# Fitting an antibody to a sulfurtransferase, side chain by side chain

A cysteine sits in a loop just ahead of a helix, with a proline and a glutamate close behind. This patch belongs to our target, a TusA-related sulfurtransferase from Proteinivoraceae, and the binder is an antibody Fv. Every structure and binding effect here is predicted by computation, not measured.

Target sequence: MRKLDARGLACPEPLLMFKRELDLGGSFQLTVDSNVAKENISRFCNSKGVKYQLEEEGAEYTFKVGS

Starting design: VH: QVQLVQSGAEVKKPGSSVKVSCKASGGFDIWYSMGWVRQAPGQGLEWVGSVHPLFNVKNYARKFQGRVTITADKSSNIAYMELTSLRFEDTAVYYCARVRLTVNTIDPRIIARYLDVWGQGTTVTVSS VL: QSALTQPPSASGSPGQSVTISCTGTYNDVGFMNYVSWYQQHAGKVPKLMIFEVSKRPSGVPDRFSGSKSGNTASLTVSGLQAEDEADYYCSSQEDRRRTIVFGGGTKLTVL

Co-folded model of the target and the binder:
């Protein structure tokens, strides 16, 4: 499973990383450290029908796709 | 295929404002910001700033902070650059350009930016 | 001001090669492949010629090539033709900032 770290990146860069990885297919996870990034990725997934699991640990959010 | 079409030439007095428009025929998406570059007569290219239309994320060159506002209207696919408190040295051709955002294939934390499509330019003349 | 230094002019005869340099810092040129090159004919709009240091957009001839070494990027124009006479600008990004910077430009003359 591919693991991507988008912590410290500003909008819209975490979503761009997420979308590029999603287009490659297969399973991956991506971690963000802002509520804005978490909400942007969640809205994108919900609007496009992308299935994901979201884990929250402190101020960090991890999206898991294809697991 | 994508074309950027800008508003017509403007003649302005010092201390006034100008607002230049730029319509994108292909619309907006997450992979592109709209940037603005100016070129004074006989001079080089100078970055003014950009907006990501879908997220309203703006970036202004330090020189223009406080005088420039860059916006976009998603429903009309038009971006705007407004420059206030005009001076004689603001006389230039102002280009809009589409900024491609590319996630690096080796290190996806790296986003490269380049100007792949340019508008025809809008001449702004500041004259008393 | 320009953080990227280009020679103000360059020249060559038809059929020759010319290389235009673009020198910056580690954070804008050396570290990552941010550099792009734009061609501007007199009175015309700029056109993207090279992106990510060495990649060519569709429709740009392969006699235009890009490279870098250390903190200096280079545009090489081989097989010079009269229509290559133009101004050439490099650009890059400042490190983690989204701000684009341009070099001062190089006027290429075909003799």
């Amino acid at each position: 499973m591919r693991k991507l770290d988008a912590r410290g990146l500003a909008c819209p860069e975490p979503l761009l990383m997420f979308k590029r990885e999603l287009d490659l297919g297969g399973s991956f996870q991506l971690t963000v450290d802002s509520n804005v990034a978490k909400e942007n990725i969640s809205r994108f997934c919900n609007s496009k029908g992308v299935k994901y699991q979201l884990e929250e640990e402190g101020a960090e959010y991890t999206f898991k796709v294809g697991s | 295929q994508v074309q950027l079409v800008q508003s017509g030439a403007e003649v302005k007095k010092p201390g006034s404002s100008v607002k230049v428009s730029c319509k994108a025929s292909g619309g907006f998406d997450i992979w592109y910001s709209m940037g603005w570059v100016r070129q004074a007569p006989g001079q080089g290219l100078e970055w003014v700033g950009s907006v990501h239309p879908l997220f309203n994320v703006k970036n202004y060159a330090r020189k223009f902070q406080g005088r420039v506002t860059i916006t976009a209207d998603k429903s009309s696919n038009i971006a705007y650059m407004e420059l206030t408190s005009l001076r004689f040295e603001d006389t230039a051709v102002y280009y809009c350009a589409r900024v491609r955002l590319t996630v690096n294939t080796i290190d996806p934390r790296i986003i490269a930016r380049y100007l792949d499509v340019w508008g025809q330019g809008t001449t702004v003349t500041v004259s008393s | 001001q320009s953080a990227l230094t280009q020679p103000p002019s360059a020249s060559g005869s038809p059929g020759q090669s010319v290389t235009i340099s673009c020198t910056g810092t580690y954070n804008d040129v050396g570290f990552m492949n941010y550099v792009s090159w734009y061609q501007q004919h007199a009175g015309k709009v700029p056109k993207l010629m090279i992106f990510e240091v060495s990649k060519r957009p569709s429709g740009v001839p392969d006699r235009f090539s890009g490279s870098k070494s250390g903190n200096t990027a280079s545009l090489t124009v081989s097989g010079l033709q009269a229509e290559d006479e133009a101004d050439y600008y490099c650009s890059s990004q400042e490190d983690r900032r989204r701000t684009i910077v341009f070099g001062g430009g190089t006027k290429l003359t075909v003799l």

Numbering runs sequentially along each chain. The cysteine is target C11, and the helix presents E13, L15, L16, M17, K19 and R20. Each round mutates the running best and is compared with it.

## The glutamate and the neighboring backbone

Round 1 is light-chain R98K. This CDR-L3 arginine forms a salt bridge with target E13 and hydrogen-bonds to the backbone of target A10 and C11. Does R98K strengthen the binder's hold on the target?

Prediction: yes, it strengthens binding. The lysine gives up the backbone bonds, keeps the salt bridge and packs against E13. Its slimmer tip may fit the glutamate more easily, though the contacts do not fully explain the gain. R98K is carried forward.

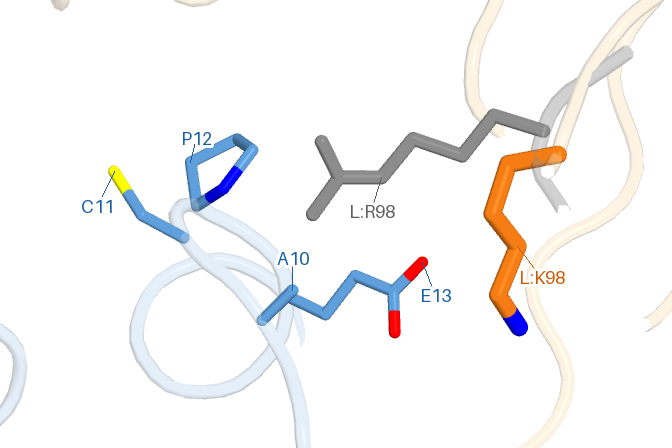
Light-chain R98K near target A10, C11, P12 and E13, with the old side chain gray, the new one orange and the target blue. Dashes in these pictures mark polar contacts in a single prediction; the discussion ignores those that don't recur across predictions.

Round 2 pairs heavy-chain R113G, in CDR-H3, with light-chain K98T. Both old residues form salt bridges with target E13. True or false: this variant binds less tightly than the running best.

Prediction: true, it binds less tightly. Neither replacement keeps a stable contact with the target. Leaving E13 without these partners is the likely cost, but we cannot divide it between the mutations.

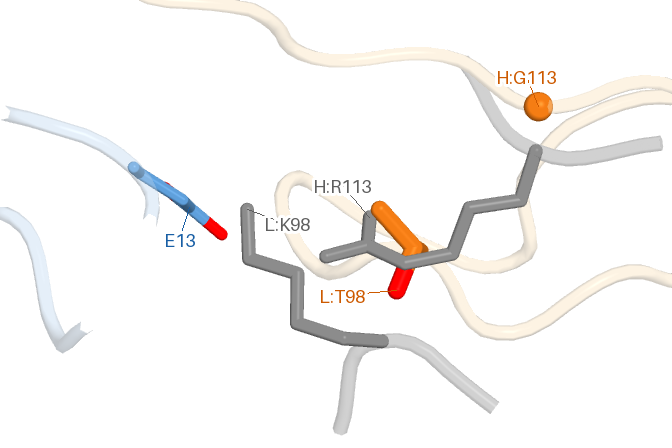
Light-chain K98T and heavy-chain R113G with target E13.

Round 3 combines heavy-chain R109L and R113Y. R109, also in CDR-H3, hydrogen-bonds to the backbone of target D5 and R7 and lies against L9 and M17, while R113 pairs with target E13. Does this variant bind less well than the running best?

Prediction: yes, far less well. The tyrosine hydrogen-bonds to E13, but the leucine only grazes target D5, L9 and M17. A leucine side chain cannot donate hydrogen bonds, which may matter, although this round isolates neither mutation.

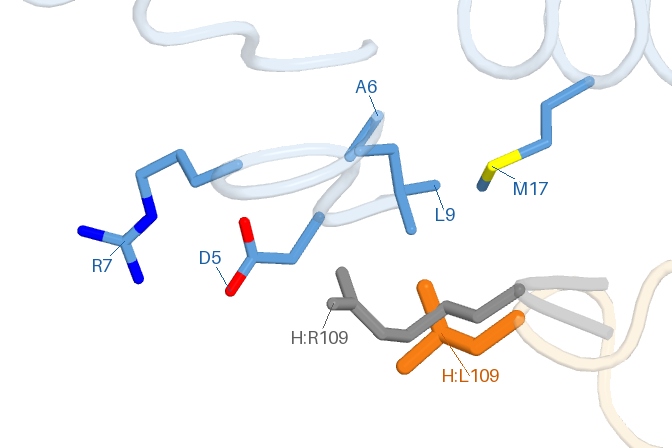
Heavy-chain R109L among target D5, A6, R7, L9 and M17.

## CDR-H3 along the helix

Round 4 is heavy-chain I111N. The isoleucine rests against target E13. If I111N were made, would binding suffer?

Prediction: yes, badly. The model cannot place the binder with confidence. Even a glutamate has a nonpolar stem, and a polar asparagine is probably a poor cover for it.

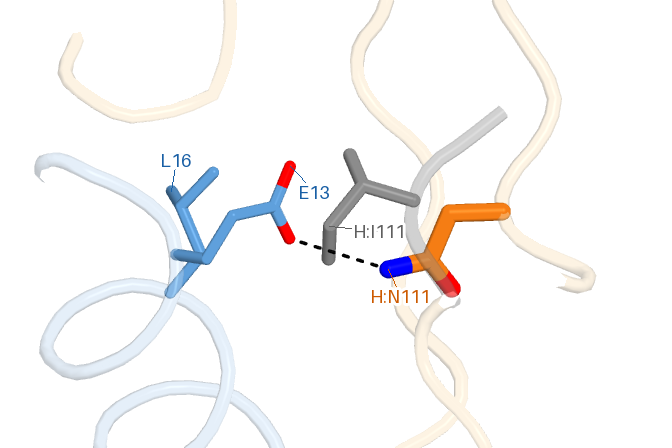
Heavy-chain I111N beside target E13 and L16.

Round 5 is heavy-chain P108F. The proline nestles against target L4 and M17. Which tag fits this variant: better, worse or tie?

Prediction: worse, by a wide margin. No reliable binding arrangement emerges. Phenylalanine may be too bulky here, and it also removes proline's restraint on the loop backbone.

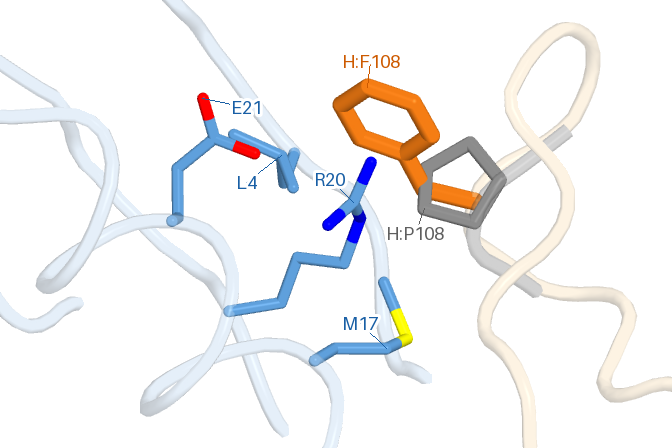
Heavy-chain P108F with target L4, M17, R20 and E21.

Round 6 makes heavy-chain L101I and V103I. Both old residues touch target L16, and V103 also meets target R20. Does the pair improve complementarity at the interface?

Prediction: no, binding worsens sharply. The model no longer settles on a trustworthy complex. Both swaps stay hydrophobic, so shape is the likely issue, whether from the shifted branch at 101, the extra carbon at 103 or both.

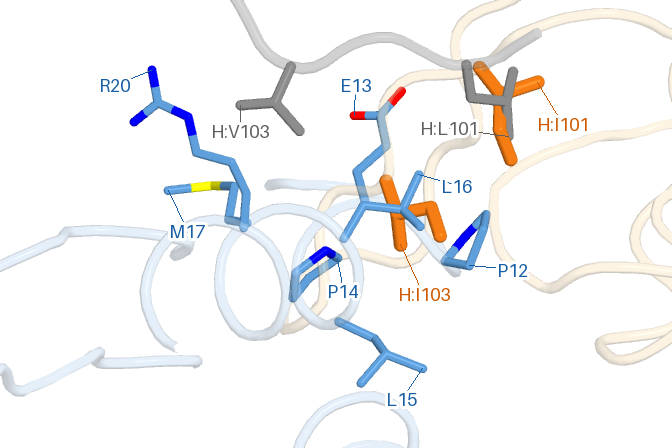
Heavy-chain L101I and V103I, laid onto the earlier design's pose, along target P12 through M17 and R20.

Round 7 is heavy-chain N104S. The asparagine has no lasting contact with the target. Does N104S strengthen the binder's grip?

Prediction: no, binding stays roughly where it was. Position 104 gains a backbone hydrogen bond to target R20, while heavy-chain R109 gains a salt bridge with target D5 and loses touch with M17. New contacts need not add up to a gain, and the running best stays.

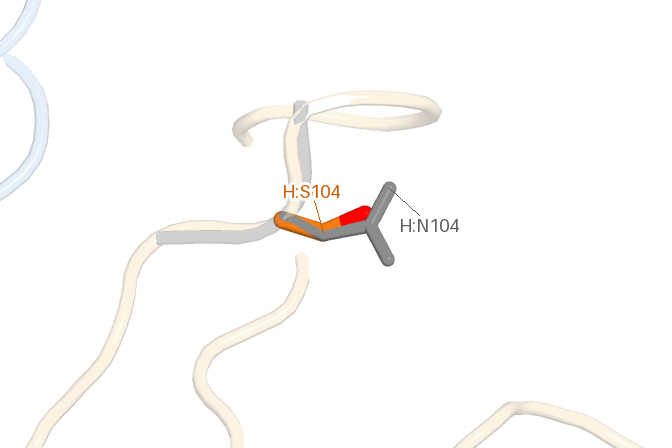
Heavy-chain N104S, with no target residue close enough to draw.

## The cysteine patch, the helix face and the strand edge

Round 8 is heavy-chain F55E. This CDR-H2 phenylalanine covers target C11, P12, L15 and N40. True or false: the variant binds less tightly than the running best.

Prediction: true, much less tightly. The glutamate still meets P12, L15 and N40, and even hydrogen-bonds to N40, but it loses C11. That bond probably cannot repay swapping a broad ring for a charge on a mostly nonpolar patch.

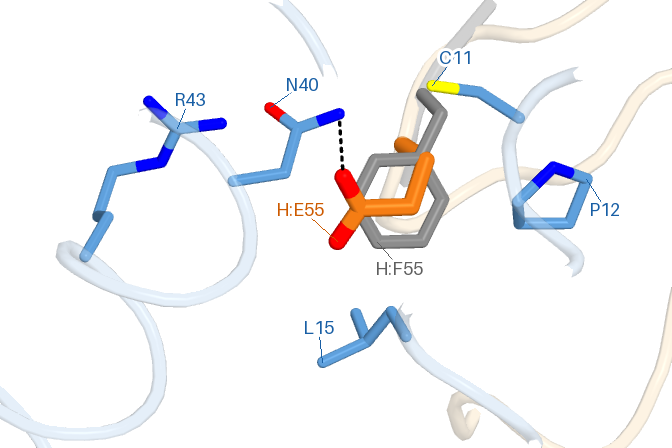
Heavy-chain F55E with target C11, P12, L15, N40 and R43.

Round 9 is heavy-chain I30H. This CDR-H1 isoleucine leans on target L16 and K19. Does the variant bind less well than the running best?

Prediction: yes, far less well. The histidine touches target L15 instead. A flat, polar ring seems a poor match for a leucine and the carbon stem of a lysine.

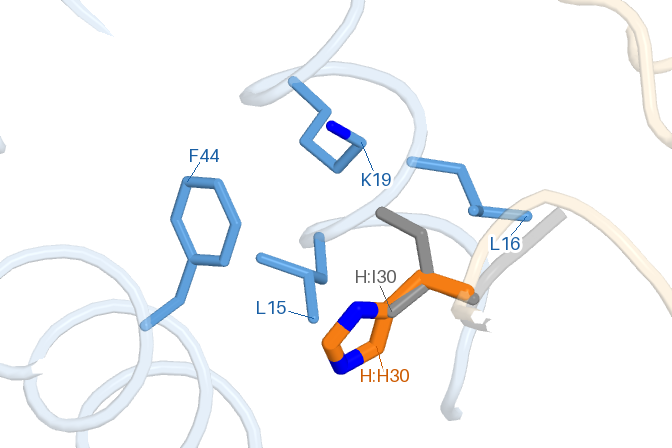
Heavy-chain I30H near target L15, L16, K19 and F44.

Round 10 is heavy-chain R109W. The arginine bonds to the backbone of target D5 and R7 and contacts L9 and M17. Would binding suffer with R109W?

Prediction: yes, severely. The binder's placement becomes uncertain. Like the leucine of round 3, tryptophan lacks arginine's flexible reach and charged, hydrogen-bonding tip, which this stretch of backbone appears to favor.

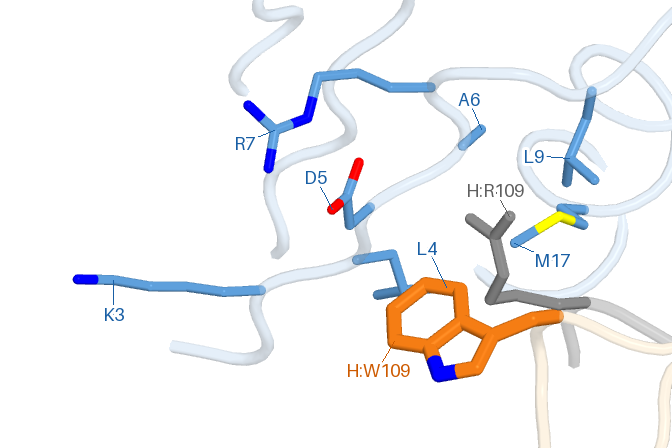
Heavy-chain R109W beside target K3 through R7, L9 and M17.

## The CDR-H3 flanks, near target E13 and R20

Round 11 is heavy-chain R113Y alone. The arginine forms a salt bridge with target E13. Is the variant better, worse or a tie?

Prediction: better. The tyrosine both hydrogen-bonds to E13 and packs against it. With light-chain K98 already supplying a positive charge, a ring may be more useful here than another cation. The result also points to R109L as the main problem in round 3. R113Y joins the running best.

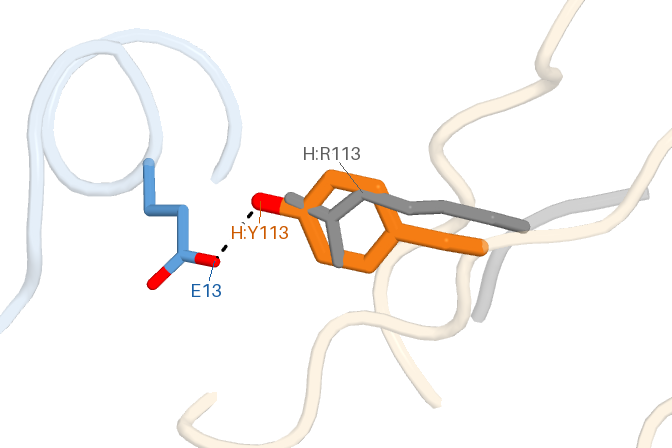
Heavy-chain R113Y next to target E13.

Round 12 combines heavy-chain N104D and A112V. N104 just brushes target R20, and A112 has no persistent target contact. Does the pair improve complementarity?

Prediction: yes, binding improves. D104 makes a backbone hydrogen bond to R20, while V112 stays off the target. Heavy-chain I111 gains contact with target L16, but heavy-chain H52 leaves target P12 and Y113 loses its hydrogen bond to target E13.

Serine at 104 also makes a backbone bond to R20 with no predicted gain, so that bond is an unlikely explanation by itself. A negative charge near R20 could help, or valine could steady the loop. Neither is tested alone, and both mutations are carried forward.

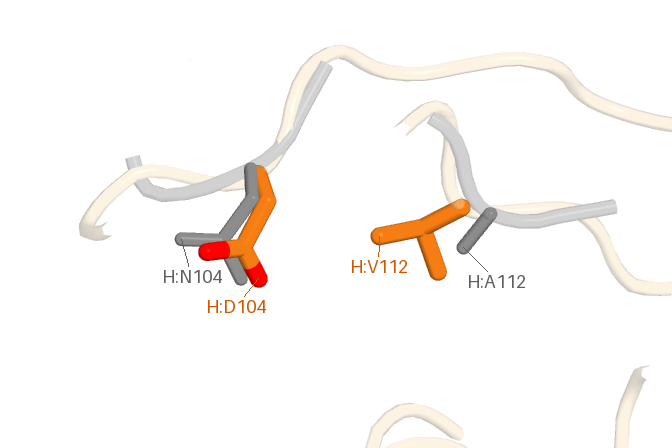
Heavy-chain N104D and A112V, with no target residue near enough to draw.

## The nonpolar contacts of CDR-H2 and CDR-H3

Round 13 is heavy-chain F55I. The ring spans target C11, P12, L15 and N40. Does F55I strengthen the binder's hold?

Prediction: no, binding gets much weaker. Isoleucine reaches only P12 and L15. Heavy-chain I30 picks up target L15 and F44, while heavy-chain P108 comes away from target L4 and M17, hinting that the binder shifts. Being hydrophobic is apparently not enough at 55.

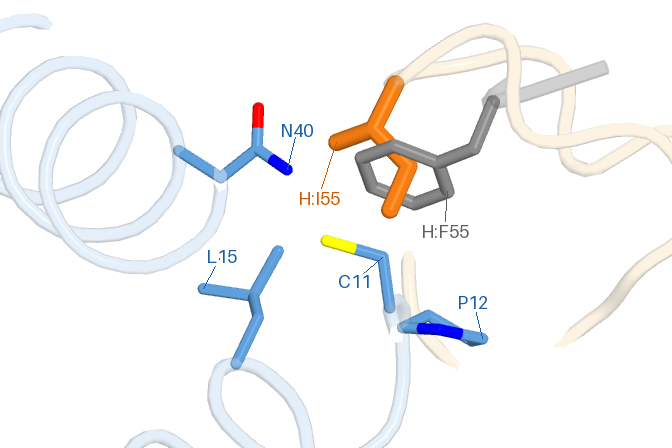
Heavy-chain F55I against target C11, P12, L15 and N40.

Round 14 pairs heavy-chain F55V with V103D. F55 covers the target's C11 patch, and V103 sits against target L16 and R20. True or false: this variant binds less tightly than the running best.

Prediction: true, far less tightly. The model finds no convincing way to dock it. Valine probably underfills the patch, and aspartate puts a charge beside L16, so either could be responsible.

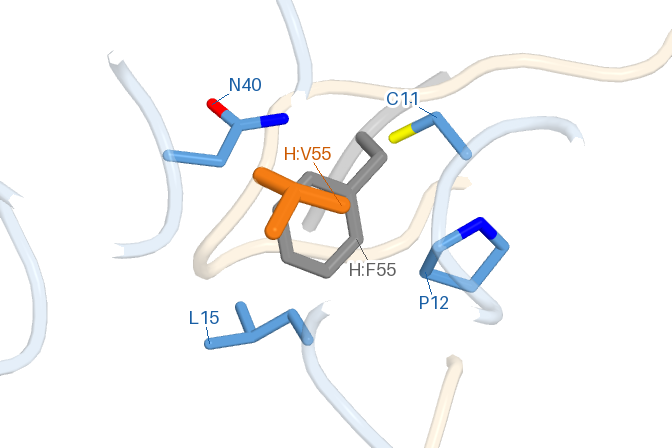
Heavy-chain F55V with target C11, P12, L15 and N40.

Round 15 is heavy-chain L101I alone. The leucine contacts target L16. Does the variant bind less well than the running best?

Prediction: yes, less well. Isoleucine still touches L16, and heavy-chain Y113 regains its bond to target E13. However, heavy-chain R109 loses its salt bridge with target D5, and I111 slips off target L16. Branching closer to the backbone may nudge the whole loop. The drop is milder than in round 6, suggesting that V103I adds a cost there, though the backgrounds differ.

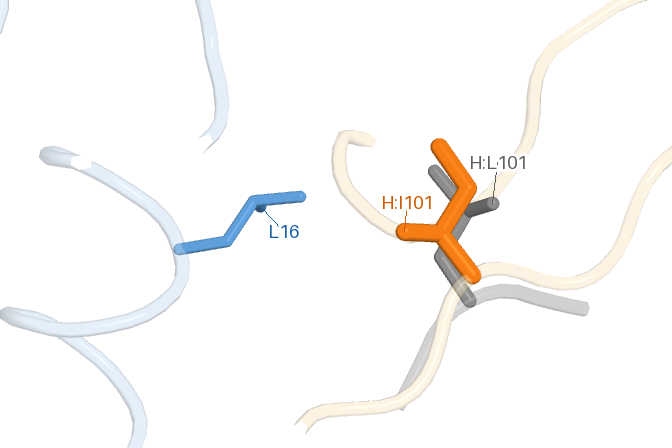
Heavy-chain L101I beside target L16.

Round 16 is heavy-chain P108I. The proline lies against target L4 and M17. Would binding suffer with P108I?

Prediction: yes, it would suffer. Isoleucine keeps those same partners, so the contacts do not explain the loss. Together with P108F, this suggests that proline's compact ring or its control of loop shape matters.

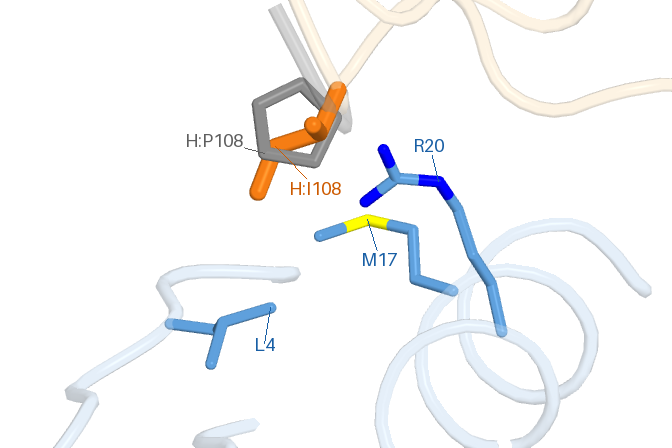
Heavy-chain P108I near target L4, M17 and R20.

Round 17 combines heavy-chain F55L and P108D. F55 touches target C11, P12, L15 and N40, and P108 touches target L4 and M17. Which tag fits: better, worse or tie?

Prediction: worse, and greatly so. The leucine loses N40, the aspartate only skims target L4, M17 and R20, and heavy-chain R109 loses its salt bridge with target D5. Reduced nonpolar coverage is a plausible cause, but neither mutation can be singled out.

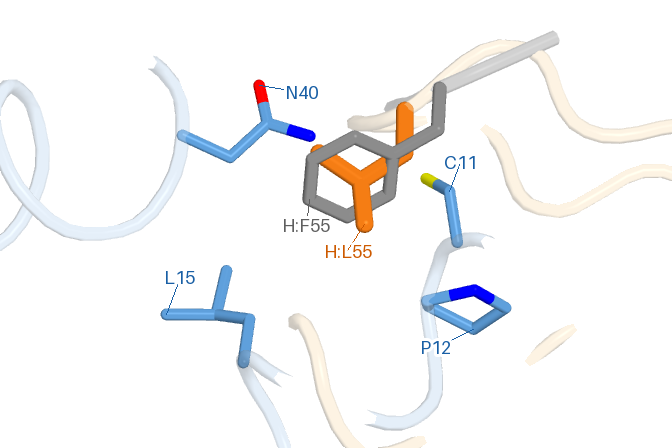
Heavy-chain F55L with target C11, P12, L15 and N40.

## The light chain at the glutamate

Round 18 is light-chain K98N. The lysine forms a salt bridge with target E13. Does K98N improve complementarity?

Prediction: no, binding worsens. Asparagine hardly reaches E13. Like the threonine of round 2, it is short and neutral where a long cation seems to fit.

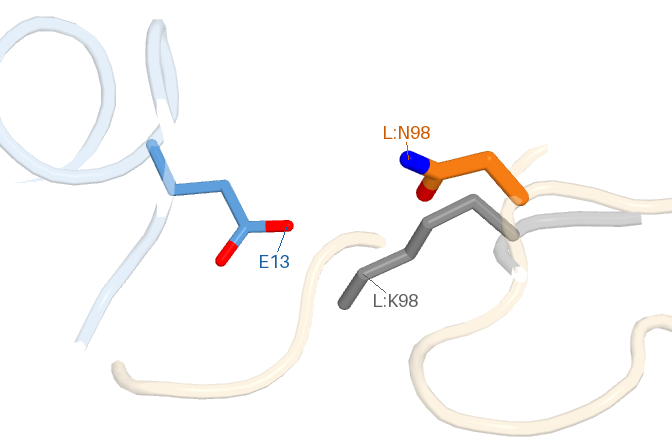
Light-chain K98N facing target E13.

## What this target wants

The overall best is the round 12 design, carrying light-chain R98K and heavy-chain N104D, A112V and R113Y. It is predicted to bind far better than the start, with a confidently modelled interface.

Final design: VH: QVQLVQSGAEVKKPGSSVKVSCKASGGFDIWYSMGWVRQAPGQGLEWVGSVHPLFNVKNYARKFQGRVTITADKSSNIAYMELTSLRFEDTAVYYCARVRLTVDTIDPRIIVYYLDVWGQGTTVTVSS VL: QSALTQPPSASGSPGQSVTISCTGTYNDVGFMNYVSWYQQHAGKVPKLMIFEVSKRPSGVPDRFSGSKSGNTASLTVSGLQAEDEADYYCSSQEDRRKTIVFGGGTKLTVL

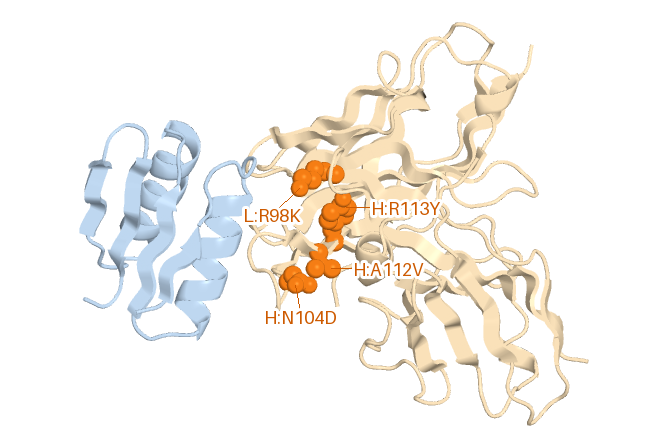
The final complex, with the target pale blue, the binder pale orange and side chains that differ from the start as orange spheres.

The predictions favor closely fitted nonpolar side chains on the heavy chain: the broad ring of F55 over target C11, P12, L15 and N40; I30, L101, V103 and I111 around target L16; and compact P108 against target L4 and M17. Heavy-chain W31 and V57 also make contact but are untested.

For the polar sites, they favor heavy-chain R109 at target D5 and the nearby backbone, and light-chain K98 at target E13. They prefer tyrosine to arginine at heavy-chain 113, although it holds no steady target contact in the final model, and they support heavy-chain D104 and V112 as a pair.

They argue against polar or charged replacements on the nonpolar patches, smaller side chains at heavy-chain 55, and short neutral ones at light-chain 98. Even hydrophobic swaps at heavy-chain 101 and 108 are predicted to cost binding, so shape appears to count as much as chemical class.